Nanobody substitutions against a Roseobacteraceae S1/CSD-like protein

The target is the TOTE conflict systems S1/CSD-like domain-containing protein from Roseobacteraceae.

Target sequence: MVYSLGVVEHINEKKALTYVATGVESGSPMPHGRFPEIAEVEPGTIIEIGRTGPTEKPTDWRRAEAEVIPGFCENVTGRIERHEGNSFAFLRNPLGDVFVPPDLAKEIGDGAVEERTVRTVLRKAKNGKVSWKALRFLG

Starting nanobody, numbered sequentially along the chain: QVQLVESGGGLVQAEGSLRLSCLVSGDAFSDNVMGWYRQAPGKQREFVARIYVEGKTNYADSVRGRFTISKDNSKKTLYLQMGSLQPEDTAVYYCRLRSKKTYWGQGTQVTVSS

Predicted starting complex, target first:
Amino acid sequence: MVYSLGVVEHINEKKALTYVATGVESGSPMPHGRFPEIAEVEPGTIIEIGRTGPTEKPTDWRRAEAEVIPGFCENVTGRIERHEGNSFAFLRNPLGDVFVPPDLAKEIGDGAVEERTVRTVLRKAKNGKVSWKALRFLG
Amino acid sequence: QVQLVESGGGLVQAEGSLRLSCLVSGDAFSDNVMGWYRQAPGKQREFVARIYVEGKTNYADSVRGRFTISKDNSKKTLYLQMGSLQPEDTAVYYCRLRSKKTYWGQGTQVTVSS
């Protein structure tokens, strides 16, 4: 059994799947039928995924001790700005913006600006660009 | 407004059975994932069982085969049938409904004596 790090990215209750990001373009879908307790793990939580071989499907998971994965899953503080009419927001950062997806941005008032800390992950977006995406608010 | 009210807890001897109920007020019952959780003294709240809108169920390993989650849509009530109870099942049991936000009931005490 070999364990590798990932971060919970998204819980899809309709499909009964938790998606775990394992790299910029890679991830593991984790079915709730096989892993019932993973549905209780919130986005932004770092976990270990166990496999019997490098190309095998996940057979286990466990919470990790890690609070970050350097260069991949980081904590960032900055000003979140949600422009009026947008379902999403951005957290402004000197080295680049962090995308705040709609499910998190709804906690920011329409047209509001707030200073917040987020747990982020580095992902390749649909438009092909690699950028930071917020997974949850910290504190 | 969503309110969750648990009932059916109590004192029971080991190997006994109990059925917990969770009555849901408001319009939130039909289209949301619901579950049971428990918290023993000095421990974190833990997942017990979950039921999806379409009826699929999931269980924690510690209760699989002994507990059954179900719901009655006409009564807007979630149930947990608990069998083969052991002292380790002693806890406050909470009903949860997850929609855009998470709702919790007040809890009902289950105490299993040896």

All structures and outcomes here come from comparing computed models of the complex, and none is measured.

The first step is E54T/K56F in the binder's CDR2. E54 has no stable contact, and K56 only grazes target A16. The predicted binding verdict: improved, so this becomes the parent, the design that further substitutions build on. T54 brushes target K14, while F56 lies against A16 and G33. A flat ring plausibly suits those small residues, though either substitution could contribute.

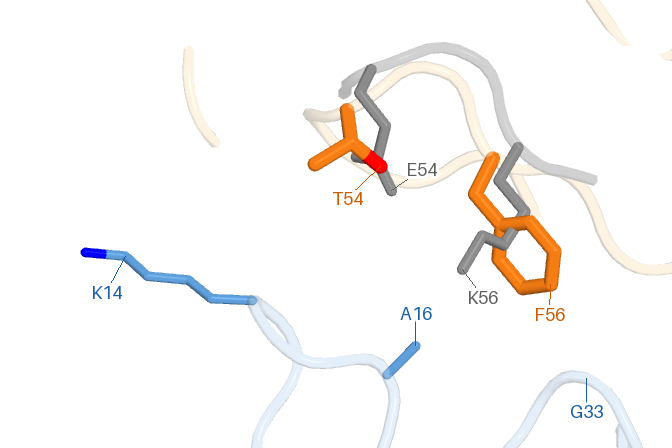
E54T/K56F by target K14, A16 and G33, with old side chains gray, new ones orange and target residues blue. These views use one predicted model apiece and draw its polar contacts as dashes; the text goes by what most predictions agree on, which may be fewer bonds.

F56E/R98I replaces that ring on target A16 and G33, plus a CDR3 arginine salt-bridged to target E13. Introducing the pair sharply decreases predicted affinity, and the parent stays. The variant cannot be placed reliably. Losing a positive charge while adding a negative one probably suits this acidic site poorly.

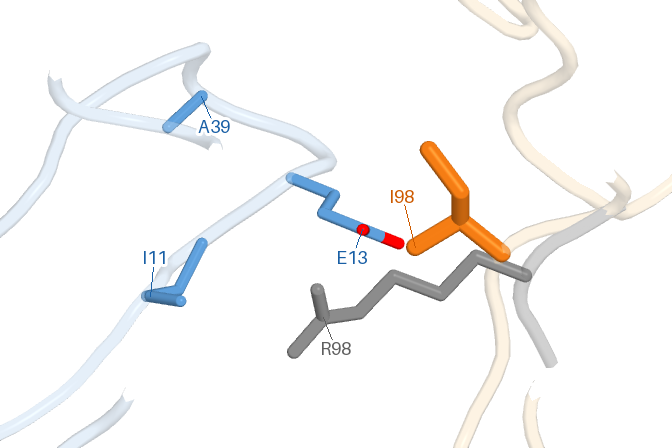
R98I overlaid on the parent's pose, near target I11, E13 and A39.

Y52H/N58D changes two CDR2 residues. Y52 rests against target A16 and H32 and hydrogen-bonds to H32, while N58 bonds to the H32 backbone and touches P36. For binding, the pair is expected to be far inferior to the parent. No dependable pose emerges, perhaps because both links to H32 are disturbed together.

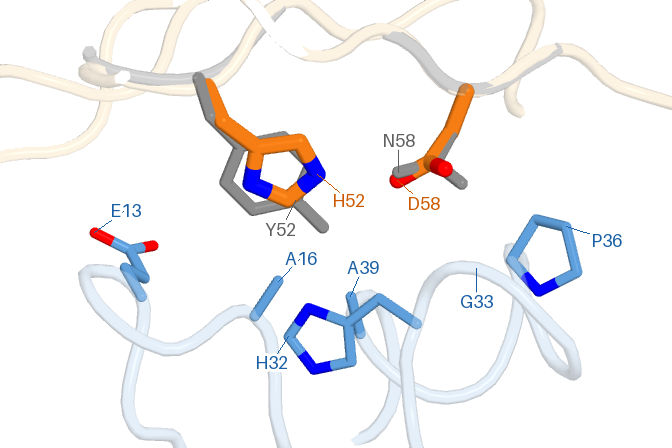
Y52H/N58D overlaid on the parent's pose, around target A16, H32 and P36.

In R50V/T54D, binder R50 starts with a salt bridge to target E40 and a hydrogen bond to the P36 backbone, and T54 skims K14. Checked in silico, this looks like a major downgrade. The binding geometry is uncertain, but valine can supply neither of the arginine's polar interactions, a likely cost.

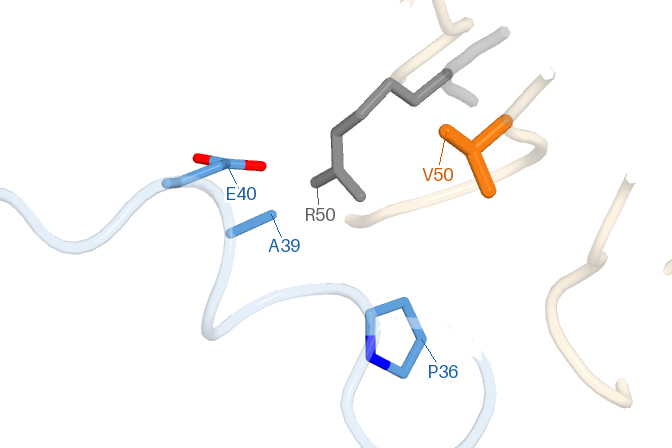
R50V beside target P36, A39 and E40.

V33T/F56L alters the CDR1 valine resting on target E13 and the ring covering A16 and G33. The computed verdict on binding: worsened. With no trustworthy placement, I can only suggest that threonine's added polarity or leucine's lack of a flat face spoils the fit.

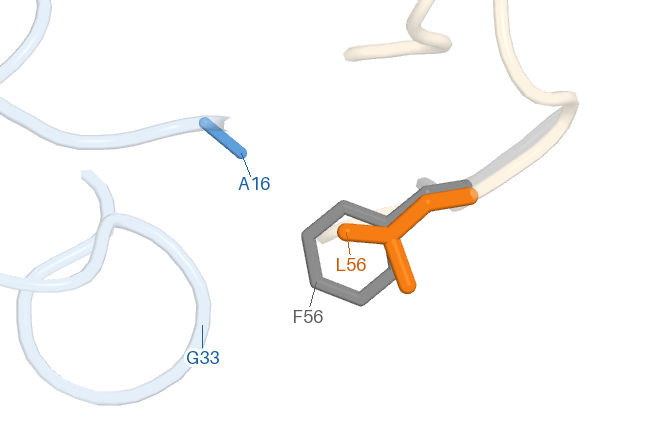
F56L next to target A16 and G33.

Y52E/R96V swaps the tyrosine at target A16 and H32, and a CDR3 arginine paired with target E40. These substitutions greatly lower modelled affinity. The new contacts are unresolved, but losing the aromatic surface, the salt bridge or both could explain the drop.

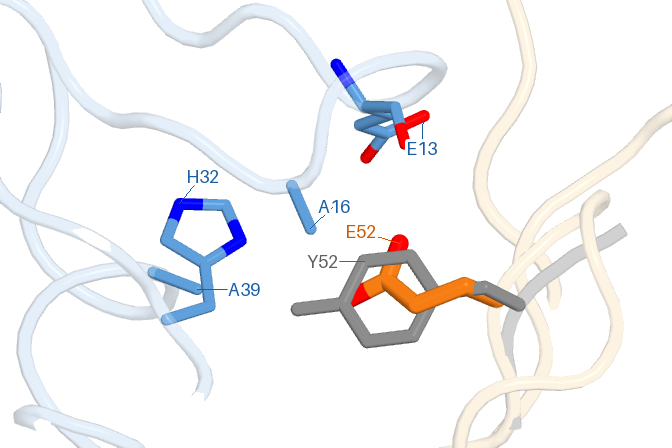
Y52E superimposed on the parent's pose, with target E13, A16, H32 and A39.

V33S/Y59M involves the valine against target E13 and a CDR2 tyrosine in glancing contact with P36. The prediction puts this binder far below the parent, without a clear docking position. Serine may be too small and polar to replace valine against the carbon stem of E13, although Y59M could also matter.

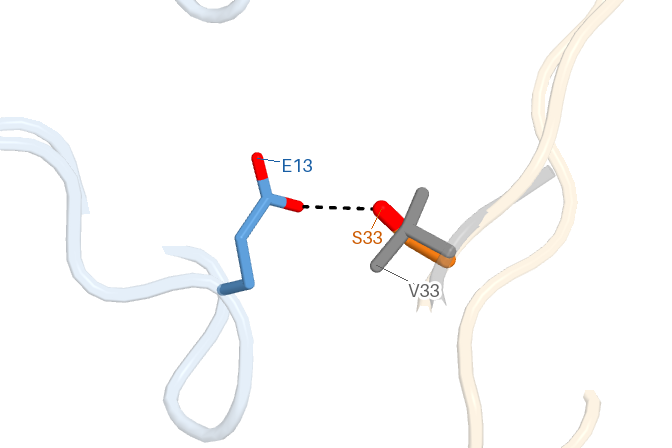
V33S alongside target E13.

R50W/F56W puts tryptophan in place of both the arginine holding target P36 and E40 and the phenylalanine over A16 and G33. In silico, it looks like a much weaker binder. No convincing arrangement is found. Tryptophan cannot keep the salt bridge, and two bulky rings may crowd the interface.

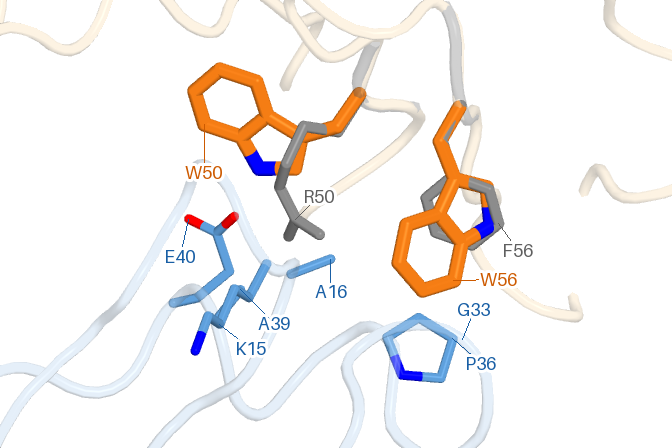
R50W/F56W overlaid on the parent's pose, near target A16, G33, P36 and E40.

N58V/S99A changes the asparagine that touches target P36 and bonds to the H32 backbone, along with a CDR3 serine that has no regular partner. Predicted binding verdict: improved, and both substitutions enter the parent. V58 sits against P36 without the hydrogen bond, and A99 makes no lasting contact. A nonpolar side chain plausibly matches the proline ring better, but an indirect effect of A99 is possible.

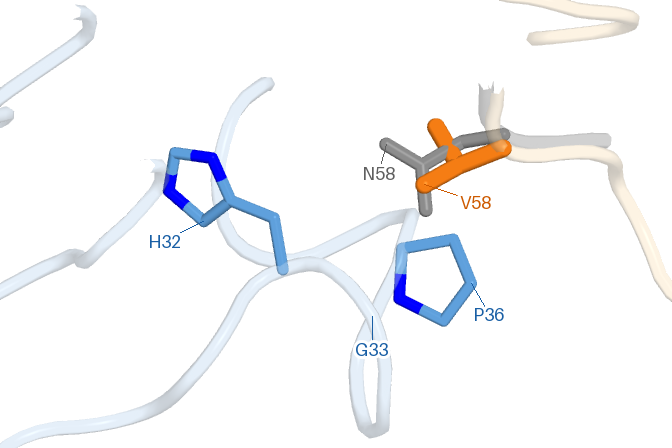
N58V with target H32, G33 and P36.

Y52F/V58I removes the hydroxyl from the tyrosine at target A16 and H32 and enlarges the valine on P36. Introducing them cuts predicted affinity steeply and leaves the pose in doubt. Phenylalanine cannot make the side-chain hydrogen bond to H32, and isoleucine may not fit. Even conservative substitutions can be costly here.

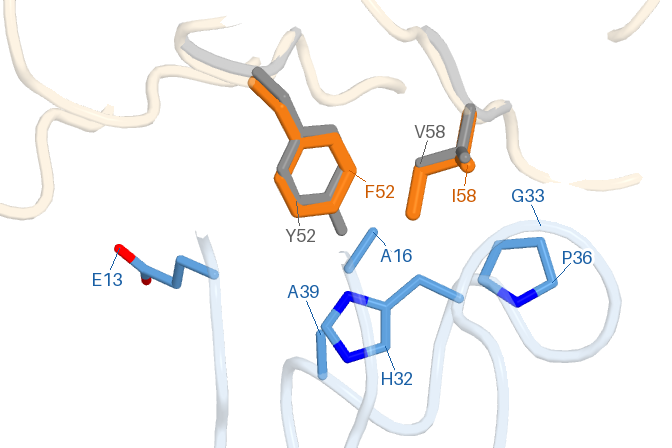
Y52F/V58I superimposed on the parent's pose, by target A16, H32 and P36.

V33H/F56Q brings polar side chains to the binder positions touching target E13 and the A16/G33 patch. The expected binding is far inferior to the parent's. There is no reliable complex to inspect, but giving up two nonpolar contacts is a reasonable explanation.

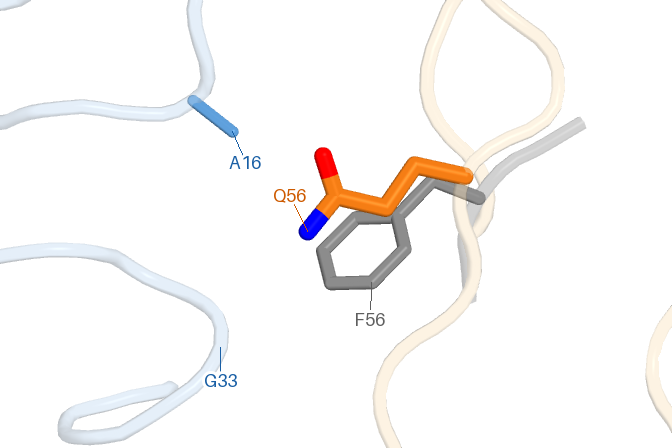
F56Q near target A16 and G33.

V33R/R50K replaces the valine on target E13 and the arginine linking P36 and E40. Checked computationally, it looks like a downgrade. R33 forms salt bridges with target E13 and E40 and bonds to the A39 backbone, while K50 keeps the old arginine's interactions. However, binder framework residue Y37 loses its hydrogen bond and packing with E40, and binder R98 switches from E13 to E40. The new charge pairs seem to come at the expense of existing contacts.

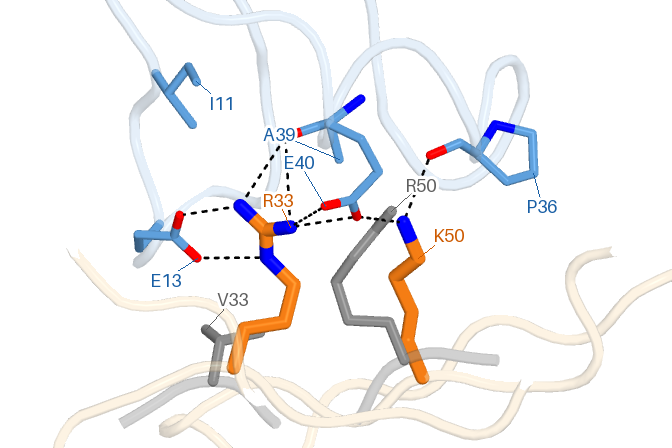
V33R/R50K among target E13, P36, A39 and E40.

T54G/F56K changes a threonine that now has no consistent contact and returns the ring on target A16 and G33 to the starting lysine. The modelled binding verdict: worsened. G54 finds no steady partner, K56 reaches A16 but not G33, and binder R98 gains a salt bridge to target E40. Reduced coverage of the patch may be responsible, as may glycine's flexibility.

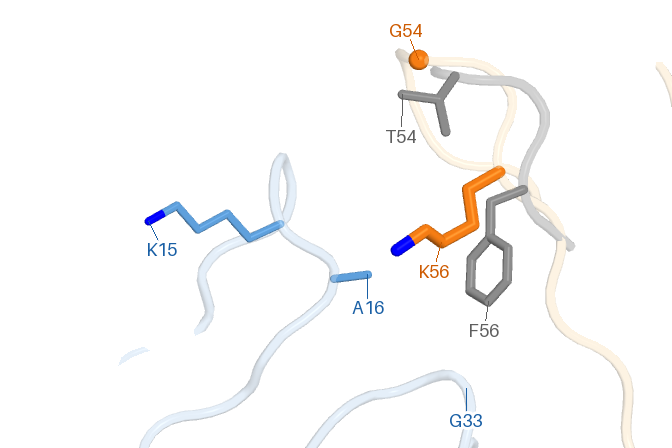
T54G/F56K beside target K15, A16 and G33.

V33E/Y59M substitutes the valine contacting target E13 and the tyrosine at the edge of P36. Together they strongly decrease computed affinity, and the binder's position is undetermined. A glutamate beside E13 would probably be repelled, though the share due to Y59M is unknown.

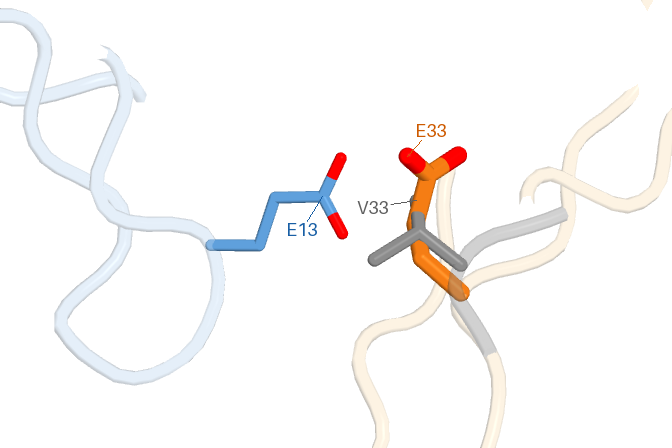
V33E next to target E13.

F56Q/K100Q replaces the ring on target A16 and G33 and a CDR3 lysine close to the like-charged target K106. This is predicted to make the binder inferior to the parent. Q56 only skims its patch, and Q100 brushes K106. Any relief of repulsion apparently fails to offset the lost packing.

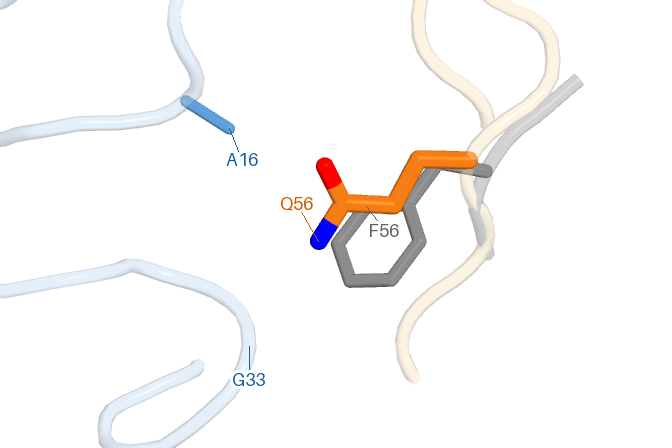
F56Q shown with target A16 and G33.

T54W/R98K changes the unengaged threonine and the arginine that lies along target E13, salt-bridges it and bonds to the A39 backbone. In silico, it looks like an upgrade, and it becomes the parent. W54 spreads across target E13, K14 and A16, while K98 keeps the E13 interactions but loses the backbone bond. The added aromatic surface is the likelier source of the gain, though neither substitution is tested alone.

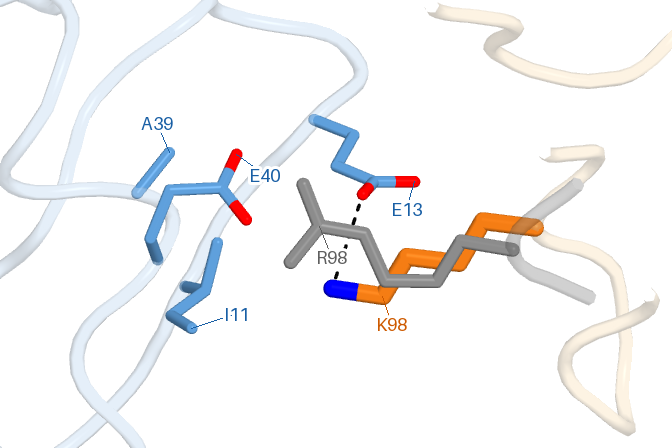
R98K near target I11, E13, A39 and E40.

Y52R/V58Y exchanges the tyrosine on target A16 and H32 and the valine on P36. The predicted binding verdict: much worse, with no credible pose. Arginine probably cannot reproduce the tyrosine's fit, and a large ring at binder position 58 may clash near the proline.

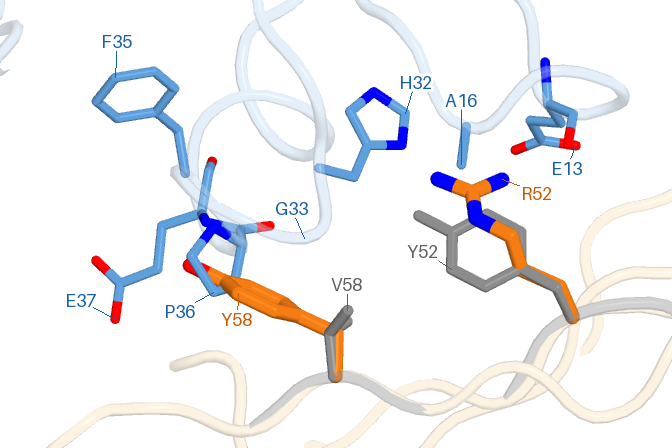
Y52R/V58Y overlaid on the parent's pose, around target A16, H32, F35 and P36.

R96H/K98R alters the binder's CDR3 salt bridges to target E40 and E13, respectively. Introducing the pair greatly decreases predicted affinity, so the parent is kept. H96 has no persistent contact, while R98 bridges both glutamates. Since earlier parents tolerate R98, losing R96 is the more likely cause: one shared arginine may not replace a separate partner for each acid.

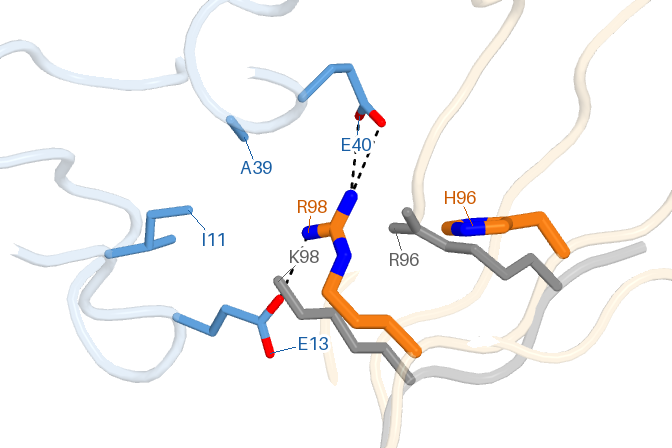
R96H/K98R with target I11, E13, A39 and E40.

The best design overall comes from the T54W/R98K step and carries E54W/K56F/N58V/R98K/S99A relative to the start. It is predicted to bind far better than the starting nanobody, with moderate confidence in the modelled interface.

Final sequence: QVQLVESGGGLVQAEGSLRLSCLVSGDAFSDNVMGWYRQAPGKQREFVARIYVWGFTVYADSVRGRFTISKDNSKKTLYLQMGSLQPEDTAVYYCRLKAKKTYWGQGTQVTVSS

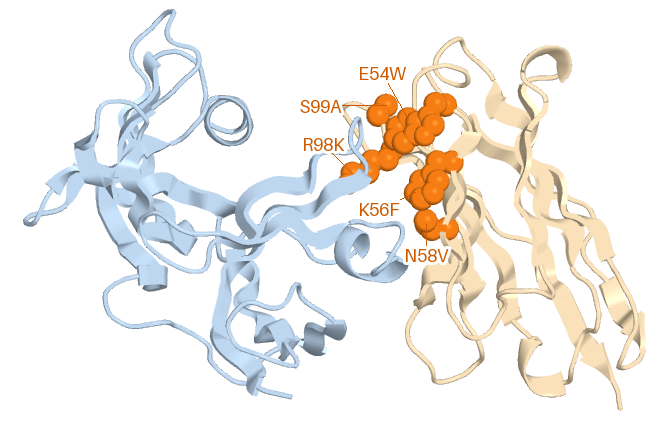
The whole final complex, with the target pale blue, the binder pale orange and side chains that differ from the start as orange spheres.

For this target, the predictions favor positive side chains facing its glutamates: binder R50 and R96 for target E40, and lysine or arginine at binder position 98 for E13. The framework contributes too, with Y37 hydrogen-bonding to target E40 and F47 lying against P36, E37 and E40, although neither is varied.

They also favor an aromatic CDR2: Y52 with its hydroxyl for target H32, W54 across E13, K14 and A16, and F56 over A16 and G33. Compact valines suit binder positions 33 and 58, against target E13 and P36 respectively. Because the substitutions come in pairs, these individual preferences remain inferences. On that basis, avoid removing the salt bridges, adding acids to the binding face, trading the rings at 52 and 56 for polar side chains, or enlarging the two valines.